Researcher: The target is an HAD-IB family hydrolase from Alphaproteobacteria: MTSAHLSSVPATAPDLVVFDLDQTITTNDTYVYFLLSVLRKRPWRLVYCIPLPFAVAMHKMGLRNNTWLKRVFLRAICGGCEREFVEQLGDDVAGRVISKKLRPGAIPVLERHKNRGDRIAIATASIDIYALAIAERLGIDKVDVLCTQAQWNGSKLTGDLASQNLYGSNKTRAVQNWAESAGRSDIDVAYSDHHSDFSLLESARHGVAVNPNDRLMKLASEADLEVVDWNVIG

The starting nanobody, numbered sequentially like the target, is: EVQLVESGGGLVQPGGSLRLSCTASGMISGIDFMGWYRQAPGNQRELAATIFDSGRTLYADSVKGRFTISRDKNTVYLQMNSLKPEDTAVYYCHLGIARGIGTGQFYWGQGTQVTVSS

In silico complex, binder last:
Amino acid sequence: MTSAHLSSVPATAPDLVVFDLDQTITTNDTYVYFLLSVLRKRPWRLVYCIPLPFAVAMHKMGLRNNTWLKRVFLRAICGGCEREFVEQLGDDVAGRVISKKLRPGAIPVLERHKNRGDRIAIATASIDIYALAIAERLGIDKVDVLCTQAQWNGSKLTGDLASQNLYGSNKTRAVQNWAESAGRSDIDVAYSDHHSDFSLLESARHGVAVNPNDRLMKLASEADLEVVDWNVIG
Amino acid sequence: EVQLVESGGGLVQPGGSLRLSCTASGMISGIDFMGWYRQAPGNQRELAATIFDSGRTLYADSVKGRFTISRDKNTVYLQMNSLKPEDTAVYYCHLGIARGIGTGQFYWGQGTQVTVSS
Repeated sequence: MTSAHLSSVPATAPDLVVFDLDQTITTNDTYVYFLLSVLRKRPWRLVYCIPLPFAVAMHKMGLRNNTWLKRVFLRAICGGCEREFVEQLGDDVAGRVISKKLRPGAIPVLERHKNRGDRIAIATASIDIYALAIAERLGIDKVDVLCTQAQWNGSKLTGDLASQNLYGSNKTRAVQNWAESAGRSDIDVAYSDHHSDFSLLESARHGVAVNPNDRLMKLASEADLEVVDWNVIG
Repeated sequence: EVQLVESGGGLVQPGGSLRLSCTASGMISGIDFMGWYRQAPGNQRELAATIFDSGRTLYADSVKGRFTISRDKNTVYLQMNSLKPEDTAVYYCHLGIARGIGTGQFYWGQGTQVTVSS
């Protein structure tokens, strides 16, 4: 597919642009990074992690879905943790992501969309605790952050989710709802690295596979989606 | 070819100040951002500050409120106040020229040493 010449017509409505967060803007999985940070601060919680290899095996055998696995991990590592600890740690994690874990190519692309006046959303399965803090540092308004929400009971995390896990079709649906709130039936550009977001990438007028995993690379080739490498320098 | 010339590093006592500068030379048009990364011995290179063509800035949490980045055409400055021993690192000038959504040209300086010790 040839690069379409970007509009030379002034005064058009701003583009709607969606970025996945984990391994698209960042080089790492921020959920895993956050969980490891909790364990670093509270190593006694490793006792609750003993059953986790079994949970992973059940997921890989198809007996439990991705959302169930996320809940099991969140409960084991963060269940019962108090709000002040969790929010401070999420803020600290966000700072480390910004300083150490950004893909070099992601930031100039994000900035170019901002300079064009585009409306930018982040759509991520990652948890609001740190995803909102990362987005804030990237200059993305909270209302444009579509993320999975952790459940609280009073001042403590339950280890469950207060929203659907924004993964796969749930993410695509959330993005569609966001576009509709802006008066649009579609989005203009979507960026993601992972095959679970293929429906999102296809739904955009311009889907872009960023440093894709093997399955997305194959799907992108078959669907003639643009593929980019945001780790390339020079 | 783009070349980055850094200056302003040196030795300073804790609480002191330094001003780094970096000038981009060569056939340069369309610089999207300029900034500074730093690398302490045994650590990975990390962002310190970036300034975009729009004037927007991005700072690492560890330097917010103490460092100020600014840009005048092809020269970027980093004013470093209230320096701490933890700021000791080689500071690398960095710039990017984005060509579309996935093809960019990113350049690094040779680095300038900043040492904060009593």

Modeller: All structures and binding effects here are model predictions, not experimental findings.

Researcher: Should I expect the binder changes Phe52→His/Leu58→Ile to boost binding?

Modeller: No, expect a steep decline. In CDR2, Phe52 rests against target Ile107 and Glu111, and Leu58 against target Ile98. The variant has no reliable pose. A more polar ring and different branching may fit these greasy spots poorly.

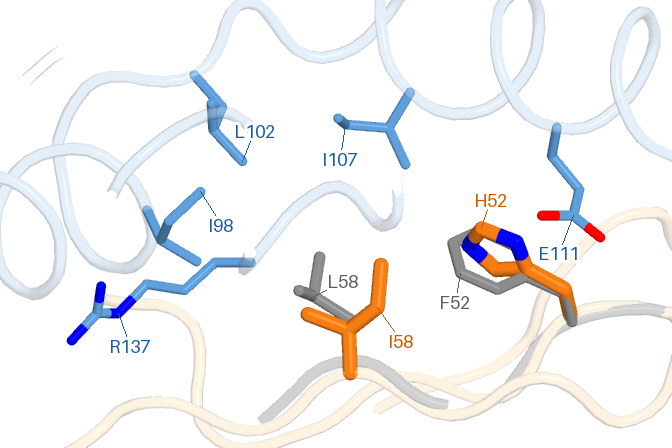
Phe52→His/Leu58→Ile overlaid on the baseline pose near target Ile98, Ile107 and Glu111, with old side chains gray, new ones orange and target residues blue. Each close-up shows one of several predicted models, with close polar atoms joined by dashes; the text follows the consensus of the predictions, so the two can differ.

Researcher: Would Ala98→Glu/Phe106→Gln, in CDR3, disrupt binding?

Modeller: Yes, predicted binding weakens. Glu98 gains a salt bridge to target Arg112, but Gln106 gives up the phenylalanine's packing on target Pro108, Val232 and Ile233. That hydrophobic loss may outweigh the charge pair.

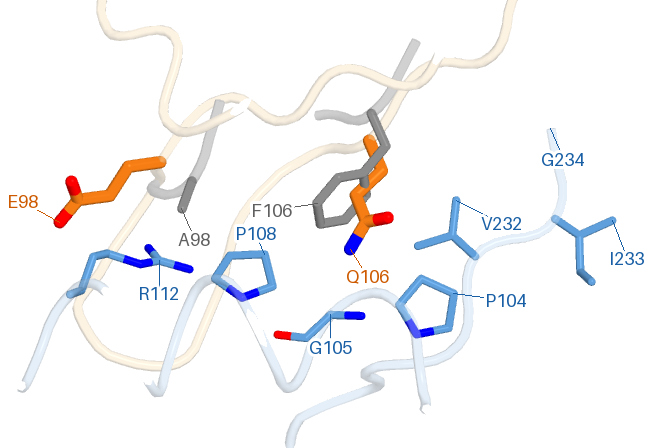
Ala98→Glu/Phe106→Gln with target Pro108, Arg112, Val232 and Ile233.

Researcher: Does Asp32→Tyr/Gln105→His outperform the baseline?

Modeller: No, it is predicted to underperform badly, with no dependable pose. Gln105 has no steady contact to lose, whereas Asp32 in CDR1 forms a salt bridge with target Arg112, so removing that acid is the likelier cause.

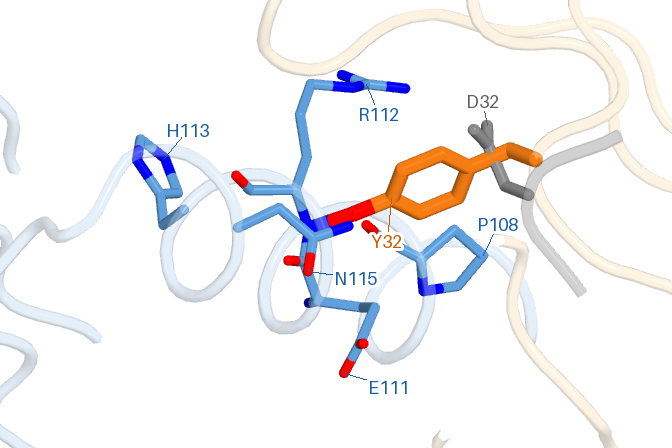
Asp32→Tyr with target Pro108, Glu111 and Arg112.

Researcher: How does Gly100→Ser/Gly102→Phe affect recognition of the target?

Modeller: Predicted recognition improves, making this the baseline. Both CDR3 glycines only graze the target. Phe102 now lies against target Tyr191, Val208 and Glu226 and hydrogen-bonds through the backbone to Trp230, largely taking over from binder Ile101. Ser100 and Ile101 make backbone hydrogen bonds to target Arg112. The loop seems to grip both sites, though neither change is tested alone.

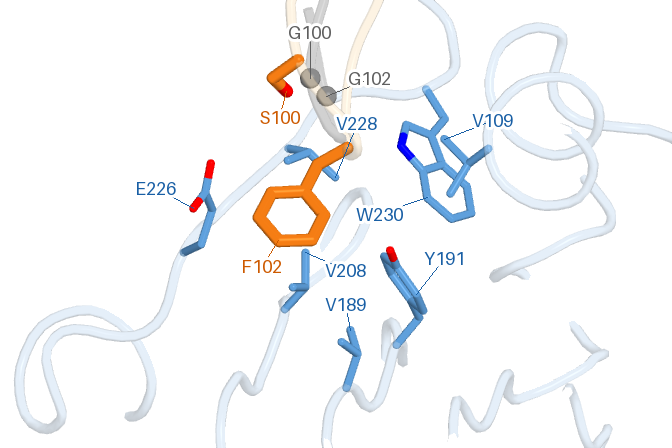
Gly100→Ser/Gly102→Phe with target Tyr191, Val208, Glu226 and Trp230.

Researcher: Is Gly104→Ala/Phe106→Gln predicted to strengthen or weaken binding?

Modeller: To weaken it. Ala104, like the glycine, just brushes target Arg112. Gln106 settles against target Pro104, losing the packing on Val232 and Ile233 and a backbone hydrogen bond to Gly234. Again, the missing ring is the likely cost.

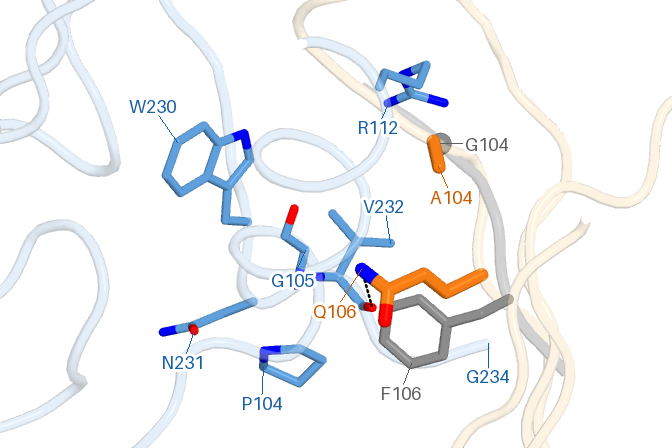
Gly104→Ala/Phe106→Gln with target Pro104, Arg112, Val232 and Gly234.

Researcher: Should I expect Ser100→Glu to boost binding?

Modeller: No, expect a sharp decline. The backbone hydrogen bond to target Arg112 survives, but the new acid sits near target Glu226, where repulsion is likely. Binder Asp32, Ala98 and Ile101 also stop packing against Arg112.

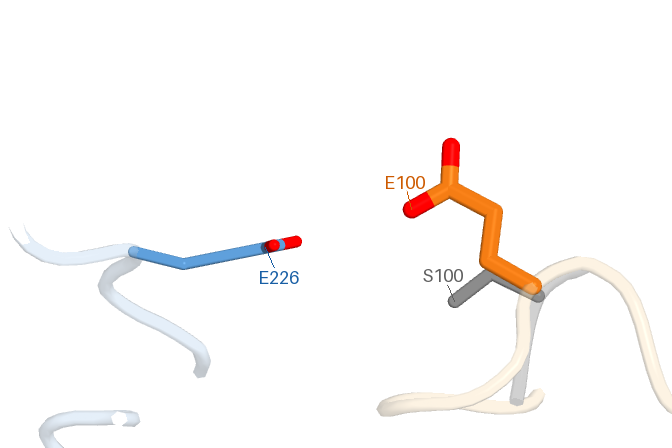
Ser100→Glu with target Glu226.

Researcher: Would Tyr107→Leu disrupt binding?

Modeller: No, predicted binding looks about the same, and the baseline stays. This CDR3 tyrosine only skims target Gly234 and leucine makes no lasting contact, so little seems at stake.

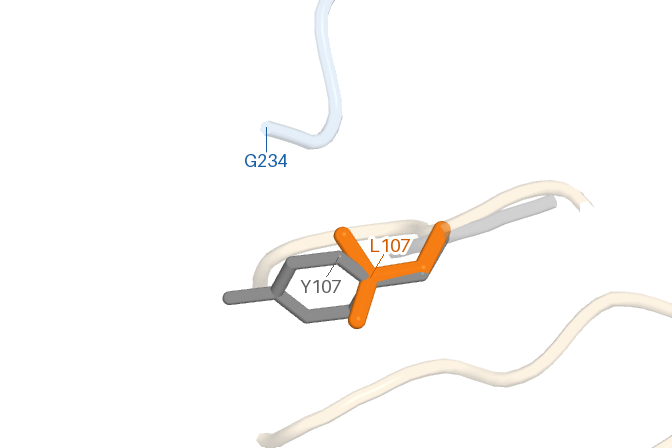
Tyr107→Leu with target Gly234.

Researcher: Does Asp32→Ser outperform the baseline?

Modeller: No, it underperforms in the predictions. Short, neutral serine hardly reaches target Arg112, losing both the salt bridge and the packing. This lone change suggests the acid matters.

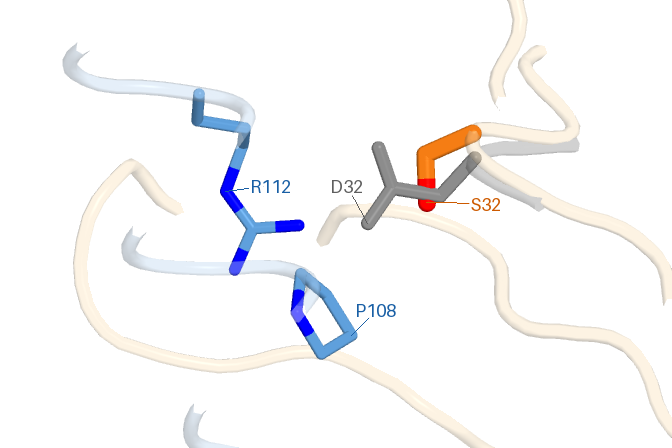
Asp32→Ser with target Pro108 and Arg112.

Researcher: What does Asp32→Glu do to recognition?

Modeller: Modelled recognition improves, and Glu32 joins the baseline. Both acids lie against target Arg112 and form a salt bridge with it, so the contacts don't explain the gain. The extra methylene may allow a more relaxed pairing.

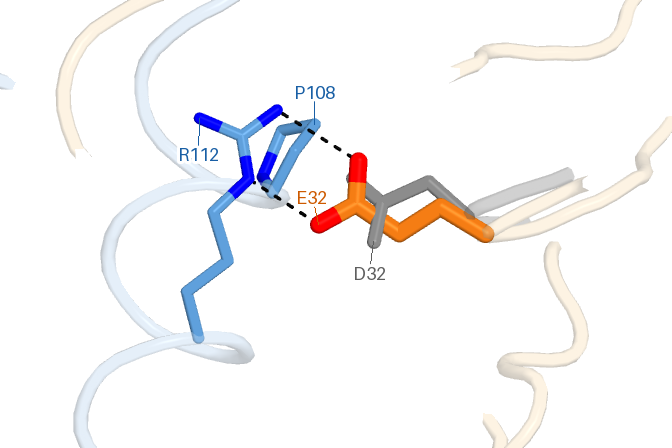
Asp32→Glu with target Pro108 and Arg112.

Researcher: Is Leu58→Arg/Ile101→Thr predicted to strengthen or weaken binding?

Modeller: To weaken it greatly, leaving no trustworthy pose. Leu58 sits against target Ile98 and Ile107, probably a poor home for a charge. Threonine also shortens a side chain that leans on target Arg112, His113 and Arg116, so either change could contribute.

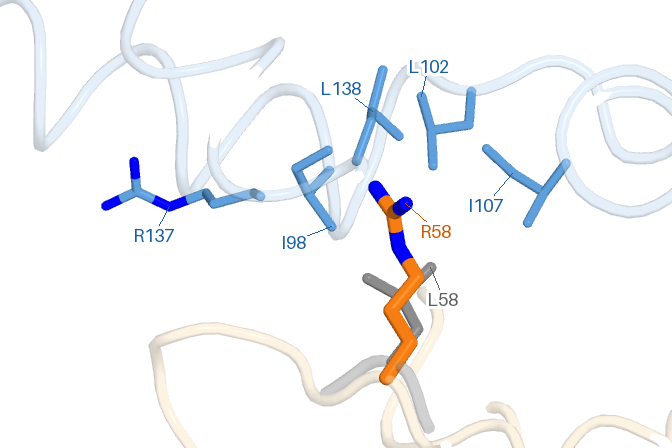
Leu58→Arg overlaid on the baseline pose near target Ile98, Ile107 and Arg137.

Researcher: Should I expect Phe52→Leu/Tyr59→Leu to boost binding?

Modeller: No, expect a large drop. Leu52 still touches target Glu111 but loses Ile107, while Leu59 gives up only a glancing contact with target Ile98. Leucine may be too small to replace the ring at 52.

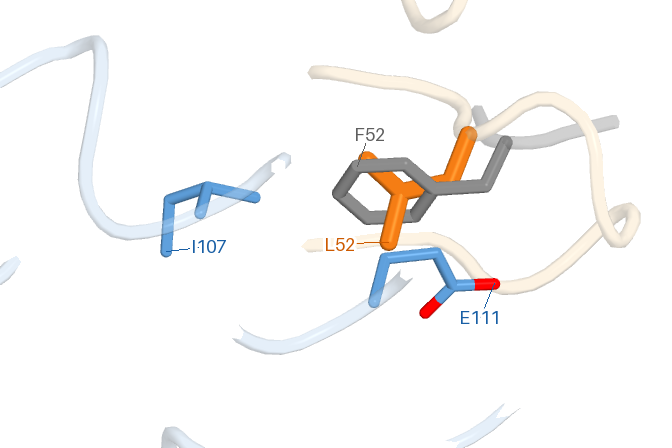
Phe52→Leu with target Ile107 and Glu111.

Researcher: Would Ala98→Gln/Ile101→Gln disrupt binding?

Modeller: No, it enhances predicted binding and becomes the baseline. Gln98 packs against target Arg112 as alanine does. Gln101 keeps the backbone hydrogen bond to Arg112 but sheds the packing on Arg112, His113 and Arg116. The contacts don't account for the gain, though polar side chains may suit these basic surroundings.

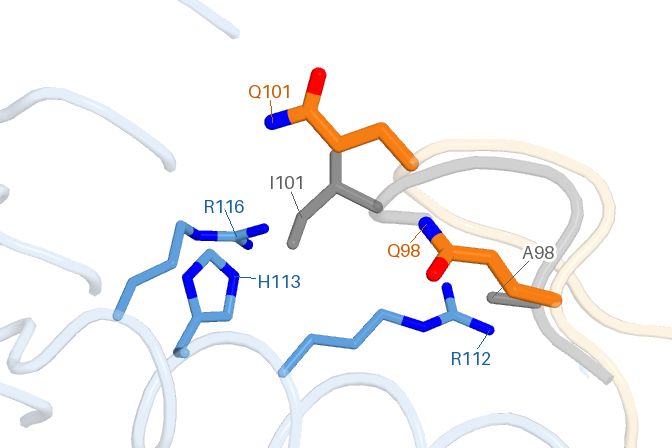
Ala98→Gln/Ile101→Gln with target Arg112, His113 and Arg116.

Researcher: Does Glu32→Asp/Gln105→Arg outperform the baseline?

Modeller: No, it is predicted to underperform. Asp32 keeps the salt bridge to target Arg112 and touches Pro108, which binder Phe106 releases. Arg105 loses a faint contact with target Gly234. This fits the earlier preference for glutamate, though arginine may contribute.

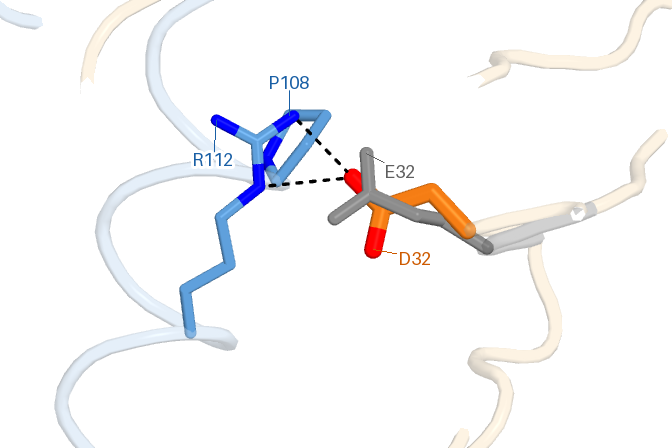
Glu32→Asp with target Pro108 and Arg112.

Researcher: How does Ser100→Phe/Phe106→Asn affect recognition?

Modeller: Predicted recognition suffers greatly. Phe100 keeps the backbone hydrogen bond to target Arg112. Asn106 trades broad packing on target Pro104, Gly105, Pro108, Val232 and Ile233 for hydrogen bonding to Val232's backbone, probably a poor exchange on such a nonpolar surface.

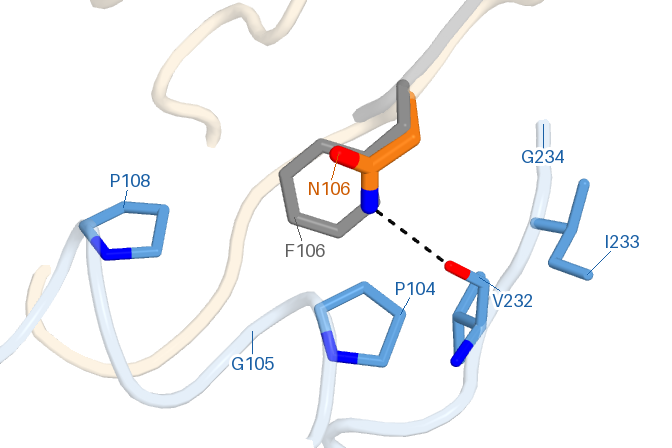
Phe106→Asn with target Pro104, Pro108, Val232 and Ile233.

Researcher: Is Glu32→Tyr/Phe52→Tyr predicted to strengthen or weaken binding?

Modeller: To weaken it severely, with no convincing pose. Tyr32 removes the acid paired with target Arg112, and Tyr52 adds a hydroxyl to the ring that rests on target Ile107 and Glu111. Either could be responsible.

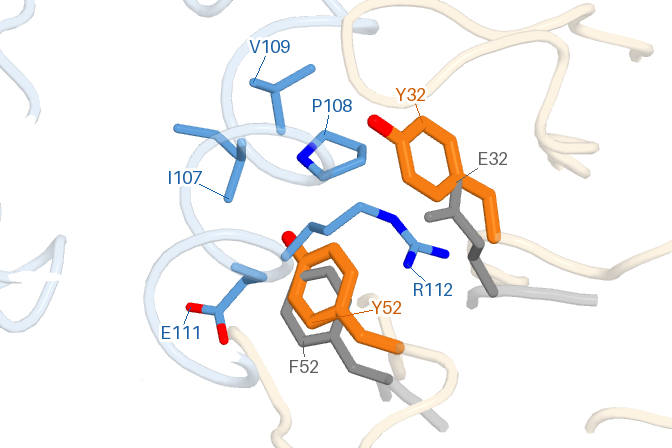
Glu32→Tyr/Phe52→Tyr with target Ile107, Glu111 and Arg112.

Researcher: Should I expect Gln98→Glu/Phe102→Pro to boost binding?

Modeller: No, expect a major decline. Neither new residue holds a steady contact. The ring's packing on target Tyr191, Val208 and Glu226 disappears, as does the backbone hydrogen bond to Trp230. Binder Ser100, Gln101 and Thr103 also lose theirs to Arg112. Proline, rigid and lacking an amide hydrogen, may reshape the loop.

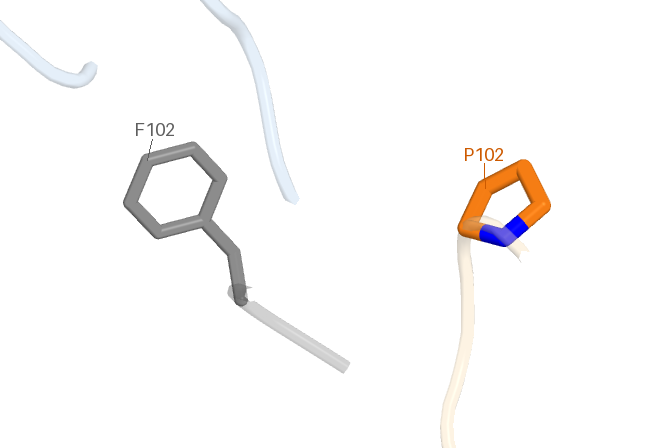
Phe102→Pro, with the baseline binder overlaid on the new pose and no target residue near enough to draw.

Researcher: Would Glu32→Lys/Leu58→Pro disrupt binding?

Modeller: Yes, predicted binding is badly disrupted and no reliable pose emerges. Lys32 would face target Arg112 with a like charge, while proline replaces the leucine resting on target Ile98 and may distort the backbone.

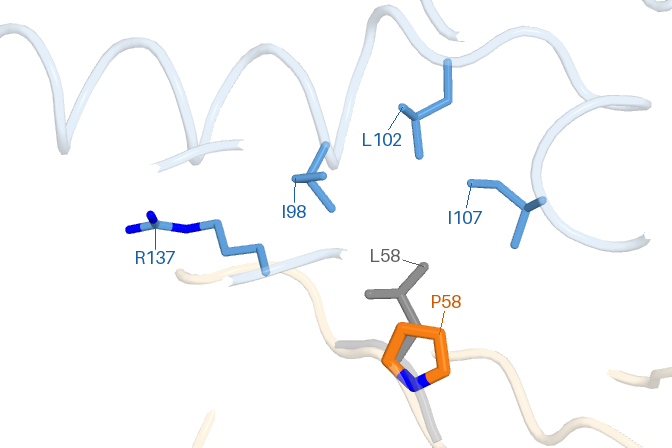
Leu58→Pro overlaid on the baseline pose near target Ile98, Leu102 and Ile107.

Researcher: Which design is best overall?

Modeller: The one carrying Asp32→Glu/Ala98→Gln/Gly100→Ser/Ile101→Gln/Gly102→Phe. It is predicted to bind far better than the start, with a confidently modelled interface: EVQLVESGGGLVQPGGSLRLSCTASGMISGIEFMGWYRQAPGNQRELAATIFDSGRTLYADSVKGRFTISRDKNTVYLQMNSLKPEDTAVYYCHLGIQRSQFTGQFYWGQGTQVTVSS

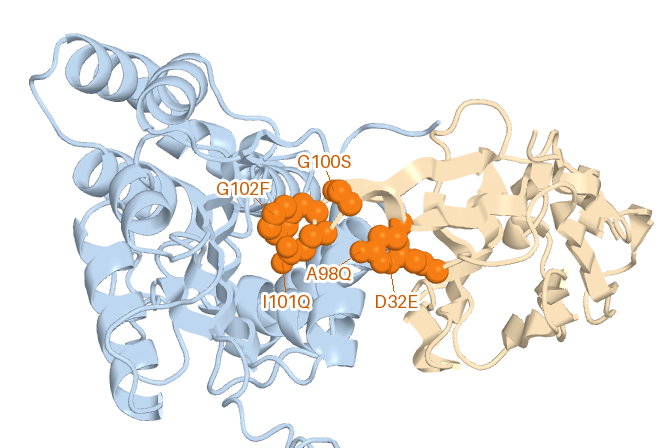
The final complex, target pale blue and binder pale orange, with changed side chains as orange spheres.

Researcher: What does this target want from a binder?

Modeller: The predictions favor surrounding target Arg112 with an acid at binder position 32, preferably glutamate, and backbone hydrogen bonds from Ser100, Gln101 and Thr103. Glutamines at 98 and 101 help as a pair.

They also favor hydrophobic side chains on the target's nonpolar patches: Phe102 on Tyr191 and Val208, Phe106 on Pro108, Val232 and Ile233, Phe52 on Ile107, and Leu58 on Ile98. These positions only change alongside others, so their individual importance is inferred. Binder Ser54 and Arg56 pair with target Glu111, and framework residues meet Ser99, Lys100 and Arg137, but these go untested. Binder position 107 tolerates leucine.

The predictions argue against losing the acid at 32 or placing one at 100, near target Glu226. Designs with a polar residue at 106, proline at 102, or a replacement for Phe52 or Leu58 are also disfavored.